The target is SH3 domain-binding glutamic acid-rich-like protein from Archelosauria.

Target sequence: MGTIRVYYTSVTGSRQVKQKQAEVTRILDINKTKYELIDVSISEHLLQEMRAKAGNPNAVPPQIFNGDDYCGDFEMLYEATENEEVWKFLKMASIDKPAREEIAV

Starting minibinder sequence: SLIEELRREFSENAFQLIMAFAFVAFDYIREGKYRAVENMKNNVLNGQSPRQRRLMEEFHDIFIELVKKYGNRRSYEEVLEEAIREFLEKLAAQ

Predicted complex (target, then binder):
């Protein structure tokens, strides 16, 4: 089962990081996406987990995953939102997350 | 030191990733999260040169096998040190 996870930091001096994290959750909420938040400020292990799973030693929050699969950062989510492809960004099959009504015959 | 010898074999980016991988994979393997380790192993190879990918894979495989064998009896630091020694010995023999 793939669970959407957003790695974020509750401890940051960067206004941009705070804004990006808020925008990520706003976009996911609008798209009716269930997700878990992981605060990397809690431990070095969580920060290194985010970076290793993303394959980027310089990755900073926010970073979005579906289970063990890396989806992307804020910029990629924002682009996917503009293109109406959030489900593709989240690596979800339409059957797994049918937010639309059933097709009537 | 062994870590500095290891660092000399990799680009800075690749070195940081193998260290992050080892730190996280030690716990994942002991918890039985093998699929997650394999996925992470593949992700850390992305964007690396062919030589760096080959060296990283060799180190990762050595480390994973040592954690499977000794992870319940040795510390992370002990397993990491042994993995570095084995990797460097393998390179010197080539």
């Amino acid at each position: 089962m793939g669970t959407i996870r957003v790695y974020y930091t509750s401890v940051t001096g960067s206004r941009q990081v705070k804004q990006k994290q808020a925008e990520v959750t706003r976009i996911l909420d609008i798209n009716k996406t269930k997700y878990e938040l992981i605060d990397v400020s809690i431990s070095e292990h969580l920060l290194q987990e985010m970076r290793a799973k993303a394959g980027n030693p310089n990755a900073v929050p926010p970073q979005i995953f579906n289970g063990d699969d890396y989806c992307g950062d804020f910029e990629m989510l924002y682009e996917a939102t503009e293109n109406e492809e959030v489900w593709k960004f989240l690596k979800m099959a339409s059957i797994d997350k049918p937010a639309r009504e059933e097709i009537a015959v | 030191s062994l870590i500095e010898e290891l660092r000399r074999e990799f680009s800075e980016n690749a070195f940081q990733l193998i260290m992050a991988f080892a730190f996280v994979a030690f716990d994942y393997i002991r918890e039985g999260k093998y699929r997650a380790v394999e996925n992470m192993k593949n992700n850390v190879l992305n964007g690396q040169s062919p030589r760096q990918r080959r060296l990283m894979e060799e180190f990762h495989d050595i480390f994973i096998e040592l954690v499977k064998k000794y992870g319940n009896r040795r510390s992370y630091e002990e397993v990491l040190e042994e993995a570095i020694r084995e990797f460097l010995e393998k390179l010197a023999a080539q």

All structures and binding outcomes here are computational predictions, and none has been measured.

## Positions 17 and 24

What does L17→R/V24→D do to the starting binder, our first parent? Both residues sit on its helix 2, where L17 rests against target G55, N56 and P57, and V24 against target Q48 and E49.

Predicted binding is greatly reduced, and the mutant cannot be placed reliably on the target. Both mutations put charge into nonpolar contacts, and D24 might also repel target E49, but their effects cannot be separated.

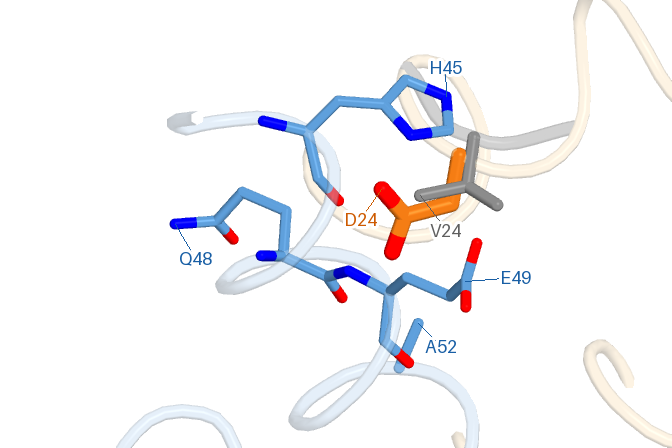
V24→D, laid onto the parent's pose near target H45, Q48, E49 and A52, with the old side chain gray, the new one orange and target residues blue. Only one of the repeated predictions is pictured each time, with dashes for its possible hydrogen bonds; some don't hold up in repeat predictions, and the text doesn't count them.

## Positions 23 and 43

How does F23→Y/N43→V fare? Binder F23, on helix 2, lies against target E44, H45 and Q48, while N43, on helix 3, hydrogen-bonds to the backbone of target K53.

Predicted binding is essentially unchanged, so the parent stays. Y23 keeps the same partners, as suits a similar ring, while V43 only grazes target A52 through G55. The backbone hydrogen bond seems dispensable here, unless the tyrosine offsets its loss.

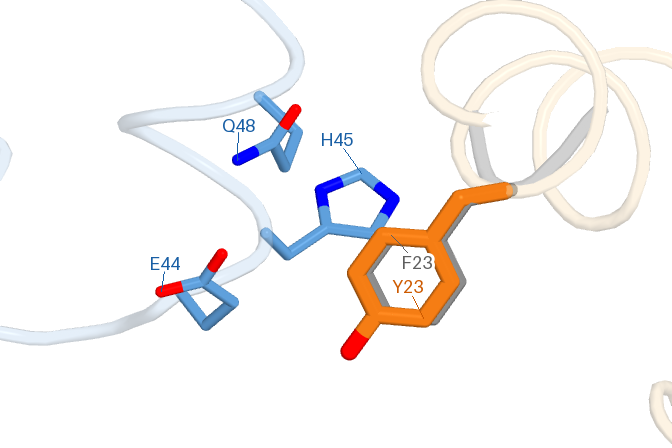
F23→Y beside target E44, H45 and Q48.

## Positions 13 and 27

What follows from N13→I/D27→H on helix 2? Binder N13 contacts target P57, and D27 hydrogen-bonds to target H45.

The result is a large predicted loss, with no dependable model of the complex. Losing the carboxylate that pairs with the target histidine may matter, though the branched isoleucine could also be responsible.

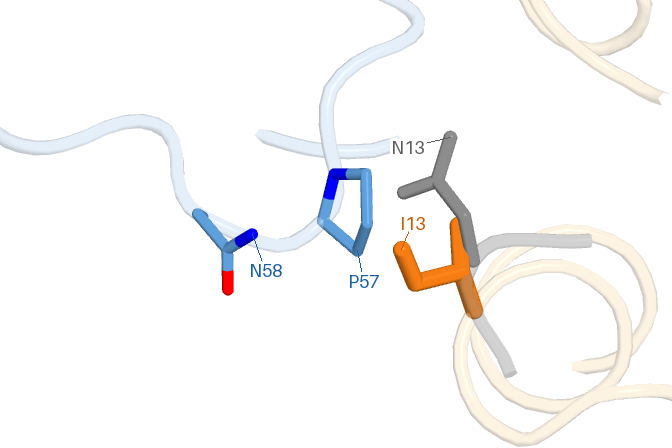
N13→I near target P57 and N58.

## Positions 27, 39 and 44

What about D27→E/N39→R/V44→R? Binder D27 bonds to target H45. On helix 3, N39 touches target D68 and hydrogen-bonds to D69, and V44 sits against target A52.

This mutant is predicted to bind far more weakly, and its position is uncertain. Arginine might seem suited to the two target aspartates, but all three side chains grow, and R44 plausibly crowds the close contact with A52.

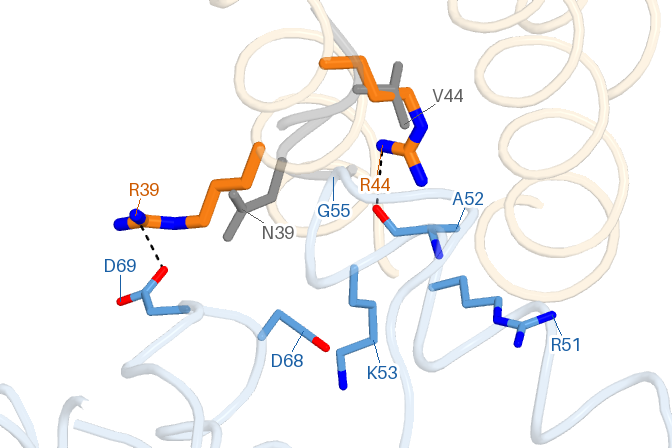
N39→R and V44→R among target R51, A52, K53, G55, D68 and D69.

## Positions 27 and 28

What happens with D27→M/Y28→H? These helix 2 neighbors hydrogen-bond to target H45 and E49 respectively, and the tyrosine also leans on E49.

The predicted effect is strongly negative, leaving no trustworthy binding arrangement. Methionine is a poor hydrogen-bond partner and histidine has less reach than tyrosine, so both links may be lost together.

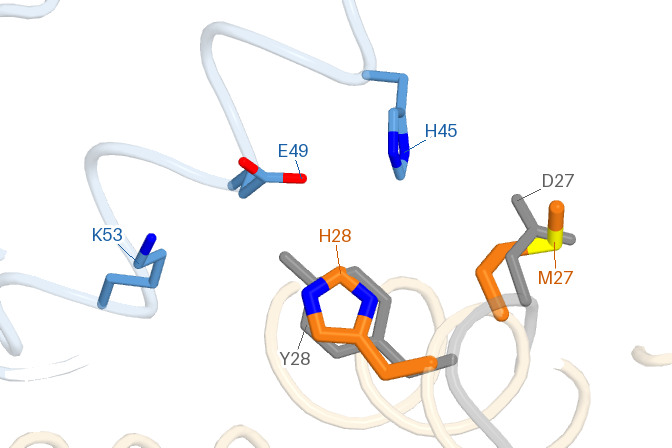
Y28→H and D27→M near target H45, E49 and K53.

## Positions 36 and 44

How does helix 3 respond to A36→S/V44→T? Binder A36 just brushes target D68, and V44 rests on target A52.

Predicted binding is improved, and this mutant becomes the parent. S36 hydrogen-bonds to D68, while T44 makes light contact with target A52 and G55. Both add a hydroxyl with little or no extra bulk. The new bond is a plausible source of the gain, but neither mutation is tested alone.

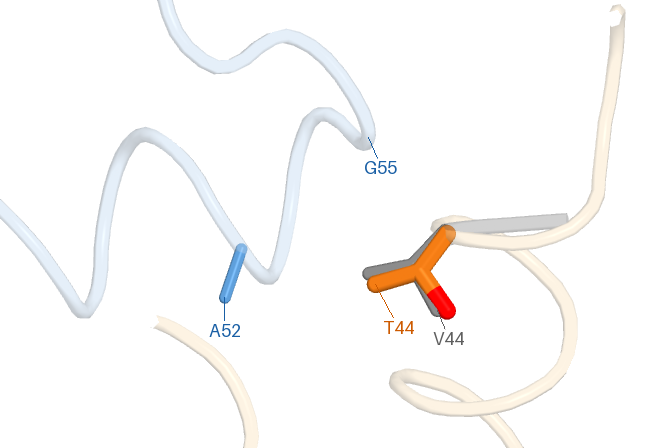
V44→T beside target A52 and G55.

## Position 27

What does D27→Y do by itself? The binder's aspartate is hydrogen-bonded to target H45.

Predicted binding falls sharply, and no convincing complex emerges. Here the loss belongs to one mutation. A short acid probably suits H45 better than a bulky neutral ring, consistent with the earlier losses involving this position.

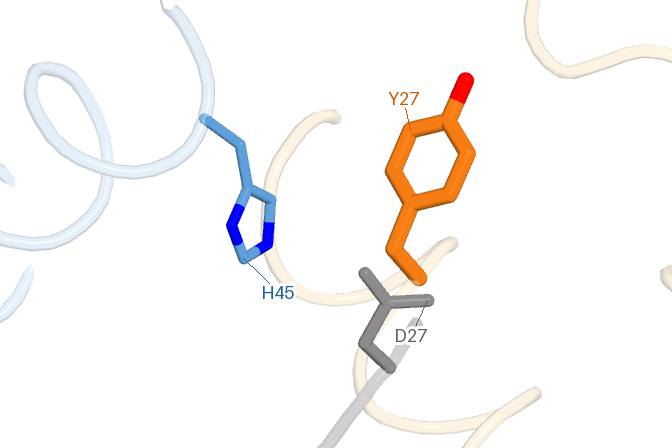
D27→Y near target H45.

## Positions 28 and 44

What is the effect of Y28→E/T44→V? Binder Y28 touches and hydrogen-bonds to target E49, while T44 skims target A52 and G55.

There is a predicted loss, and the parent stays. E28 forms a salt bridge with target K53 but lies near the like-charged E49, and V44 settles back against A52. The glutamate brings both attraction and repulsion, so the loss cannot be assigned to it rather than to the valine.

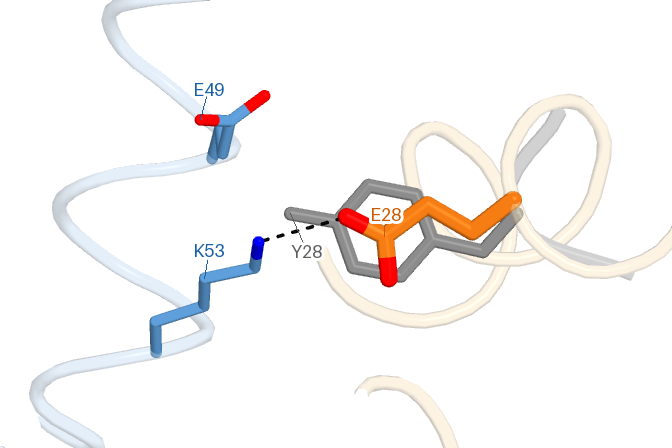
Y28→E with target E49 and K53.

## Positions 39 and 43

What comes of lengthening two amides with N39→Q/N43→Q? Binder N39 contacts target D68 and hydrogen-bonds to its backbone, and N43 bonds to the backbone of target K53.

The mutant is predicted to bind more weakly. Q39 still touches D68 but bonds to target D69, and Q43 lies against target K53 and A54, bonding to the A54 backbone. Since hydrogen bonds are merely exchanged, the contacts offer no clear explanation.

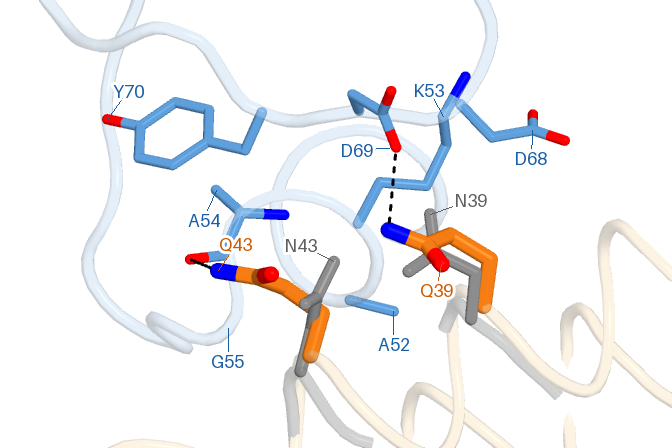
N43→Q and N39→Q with target A52 through G55 and D68 through Y70.

## Positions 20, 39 and 43

How does A20→L/N39→K/N43→D turn out? Binder A20, on helix 2, sits against target Q48, while N39 and N43 bond to the backbones of target D68 and K53.

Predicted binding is much reduced, with no reliable placement. Leucine may not fit where alanine does, and aspartate cannot donate a hydrogen bond as asparagine can. Any of the mutations could contribute.

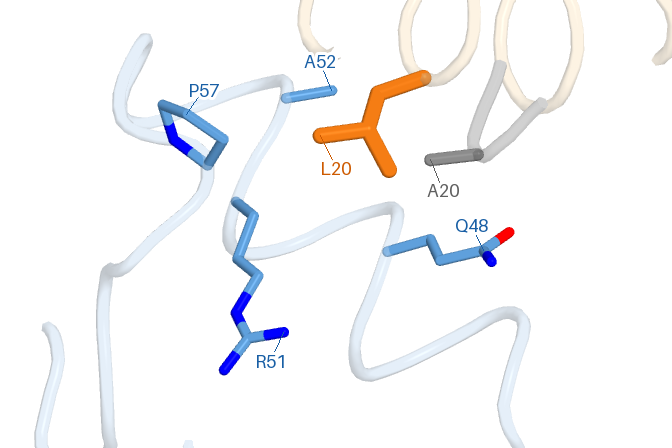
A20→L near target Q48, R51, A52 and P57.

## Positions 13, 28 and 40

What does N13→T/Y28→E/M40→L bring? Binder N13 touches target P57, Y28 bonds to target E49, and M40, on helix 3, lies across target A52 and K53.

It brings a large predicted loss and an uncertain complex. E28 has already appeared in a well-defined complex, so suspicion falls more on T13 or L40, whose branched shapes may fit less well.

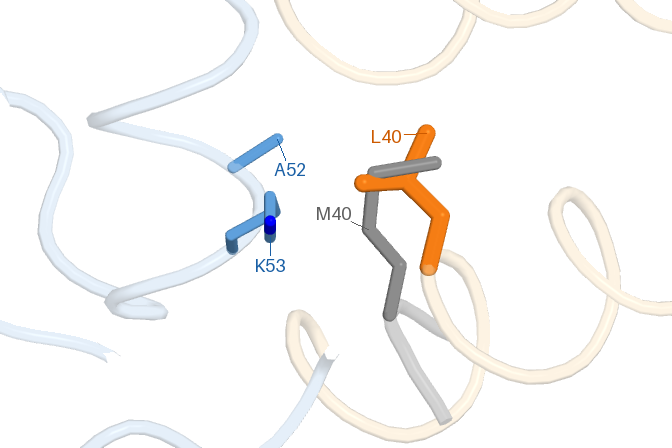
M40→L near target A52 and K53.

## Positions 27 and 36

What happens with D27→E/S36→G? Binder D27 and S36 hydrogen-bond to target H45 and D68 respectively.

The predicted effect is negative. E27 and G36 only brush those partners, and both bonds disappear. Keeping the charge at 27 apparently does not preserve the geometry, and glycine may also loosen helix 3.

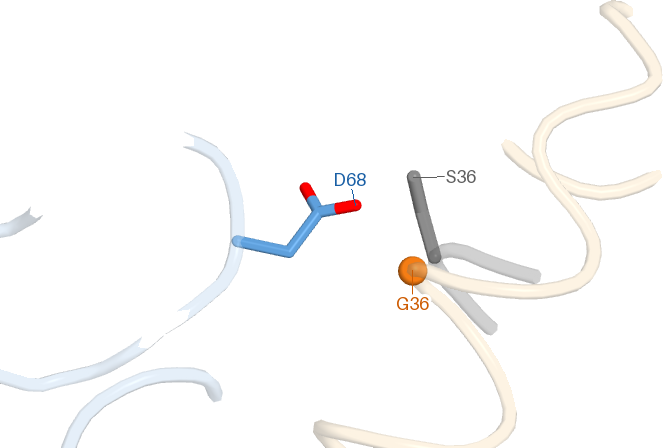
S36→G beside target D68.

## Positions 16, 28 and 42

How does Q16→K/Y28→E/N42→R compare with the parent? Binder Q16, on helix 2, touches target P57, Y28 bonds to target E49, and N42, on helix 3, has no consistent target contact.

This mutant is predicted to bind more tightly and becomes the parent. K16 still touches P57, R42 has no regular partner, and E28 again pairs with target K53 while lying near E49. Elsewhere, binder T44 settles against target A52 and S36 loses its bond to target D68. Added positive charge may complement the target's acidic residues, but no single mutation can be credited.

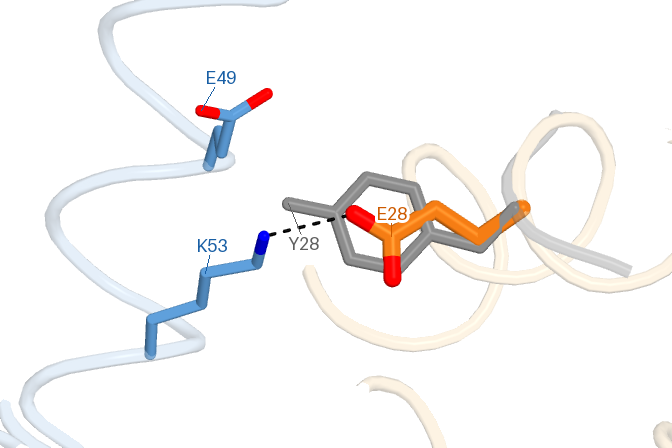
Y28→E with target E49 and K53.

## Position 39

What does N39→M do alone? In this parent, the binder's asparagine rests against target D68 without a hydrogen bond.

It gives a predicted gain and is carried forward. M39 only lightly touches target D68 and D69, so direct contacts do not explain the result. Methionine favors helices more than asparagine does, which might help, although mutants carrying helix-friendly Q, K or R here lose ground alongside other mutations.

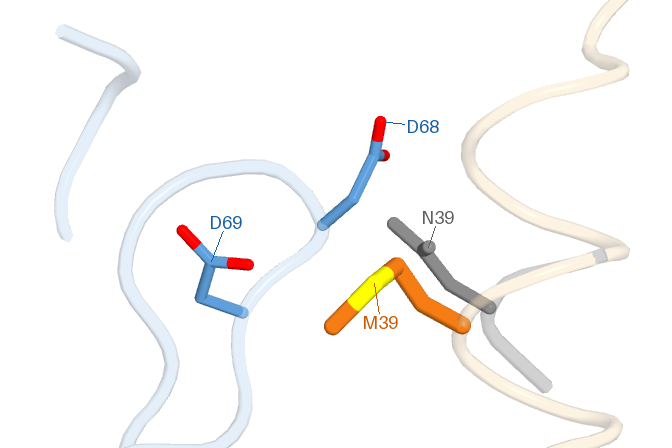
N39→M beside target D68 and D69.

## Positions 36 and 39

What follows from restoring starting residues with S36→A/M39→N? Binder S36 now hydrogen-bonds to target K53, and M39 grazes target D68 and D69.

Predicted binding is greatly reduced, so the parent stays. A36 and N39 both contact D68, and N39 bonds to D69, but the serine's bond to K53 is gone. Undoing the favorable methionine mutation probably explains part of the loss, and removing the hydroxyl may add to it.

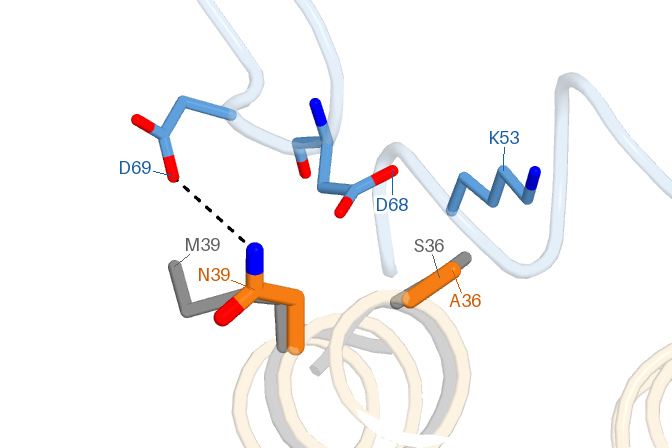
M39→N and S36→A with target K53, D68 and D69.

## Positions 23 and 54

What is the effect of F23→E/R54→K? Binder F23 lies against target H45 and Q48, while R54, on helix 4, makes no lasting target contact.

Predicted binding is improved, and both mutations are kept. E23 touches and hydrogen-bonds to H45, while binder D27 gives up its own bond to that histidine. K54 has no steady partner either, so E23 is the likelier cause, apparently taking over as the acid that engages H45.

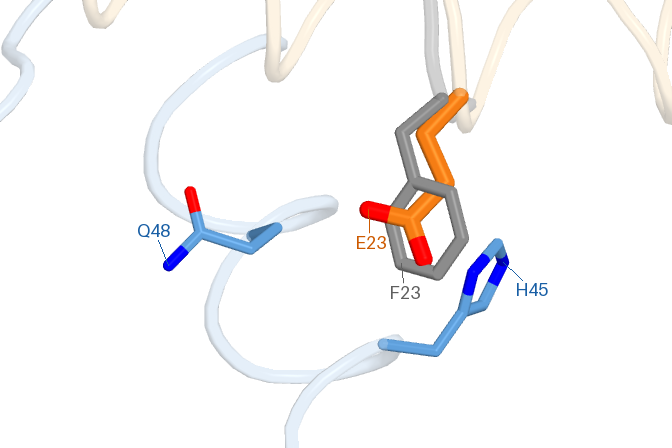
F23→E with target H45 and Q48.

## What the target wants

The best design overall carries Q16→K/F23→E/Y28→E/A36→S/N39→M/N42→R/V44→T/R54→K. It is predicted to bind far more tightly than the starting binder, with a confidently modelled interface.

Final sequence: SLIEELRREFSENAFKLIMAFAEVAFDEIREGKYRSVEMMKRNTLNGQSPRQRKLMEEFHDIFIELVKKYGNRRSYEEVLEEAIREFLEKLAAQ

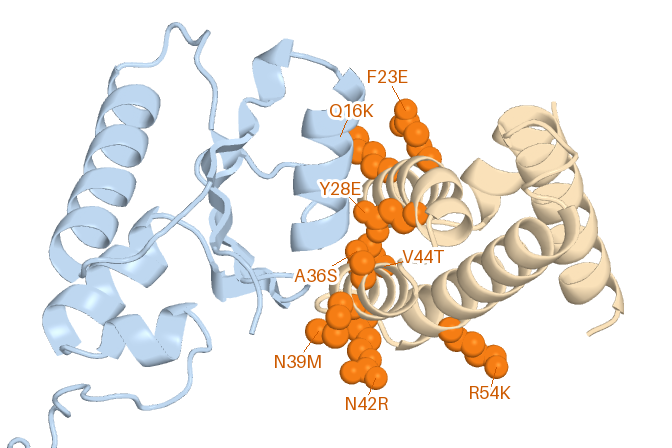
The final complex, with the target pale blue, the binder pale orange and side chains that differ from the start as orange spheres.

On binder helix 2, the predictions favor keeping N13 and L17 against the target loop around P57, where K16 also fits, and compact nonpolar A20 and V24 against target Q48 and E49. Target H45 appears to want a well-placed acid, first D27 and finally E23. Binder E28 can pair with target K53, though it sits near E49 and its own benefit is unproven.

On binder helix 3, they favor a small hydroxyl at 36, methionine at 39, and M40 and compact T44 against target A52. The unmutated R35 forms salt bridges with target D68 and D69. Binder N43 bonds to the target K53 backbone, though that bond may be optional.

The predictions argue against replacing binder D27 while it is the acid bonded to H45. With less certainty, because the mutations come in groups, they also disfavor charge at 17 and 24, bulk at 20 and 44, and branched replacements at 13 and 40.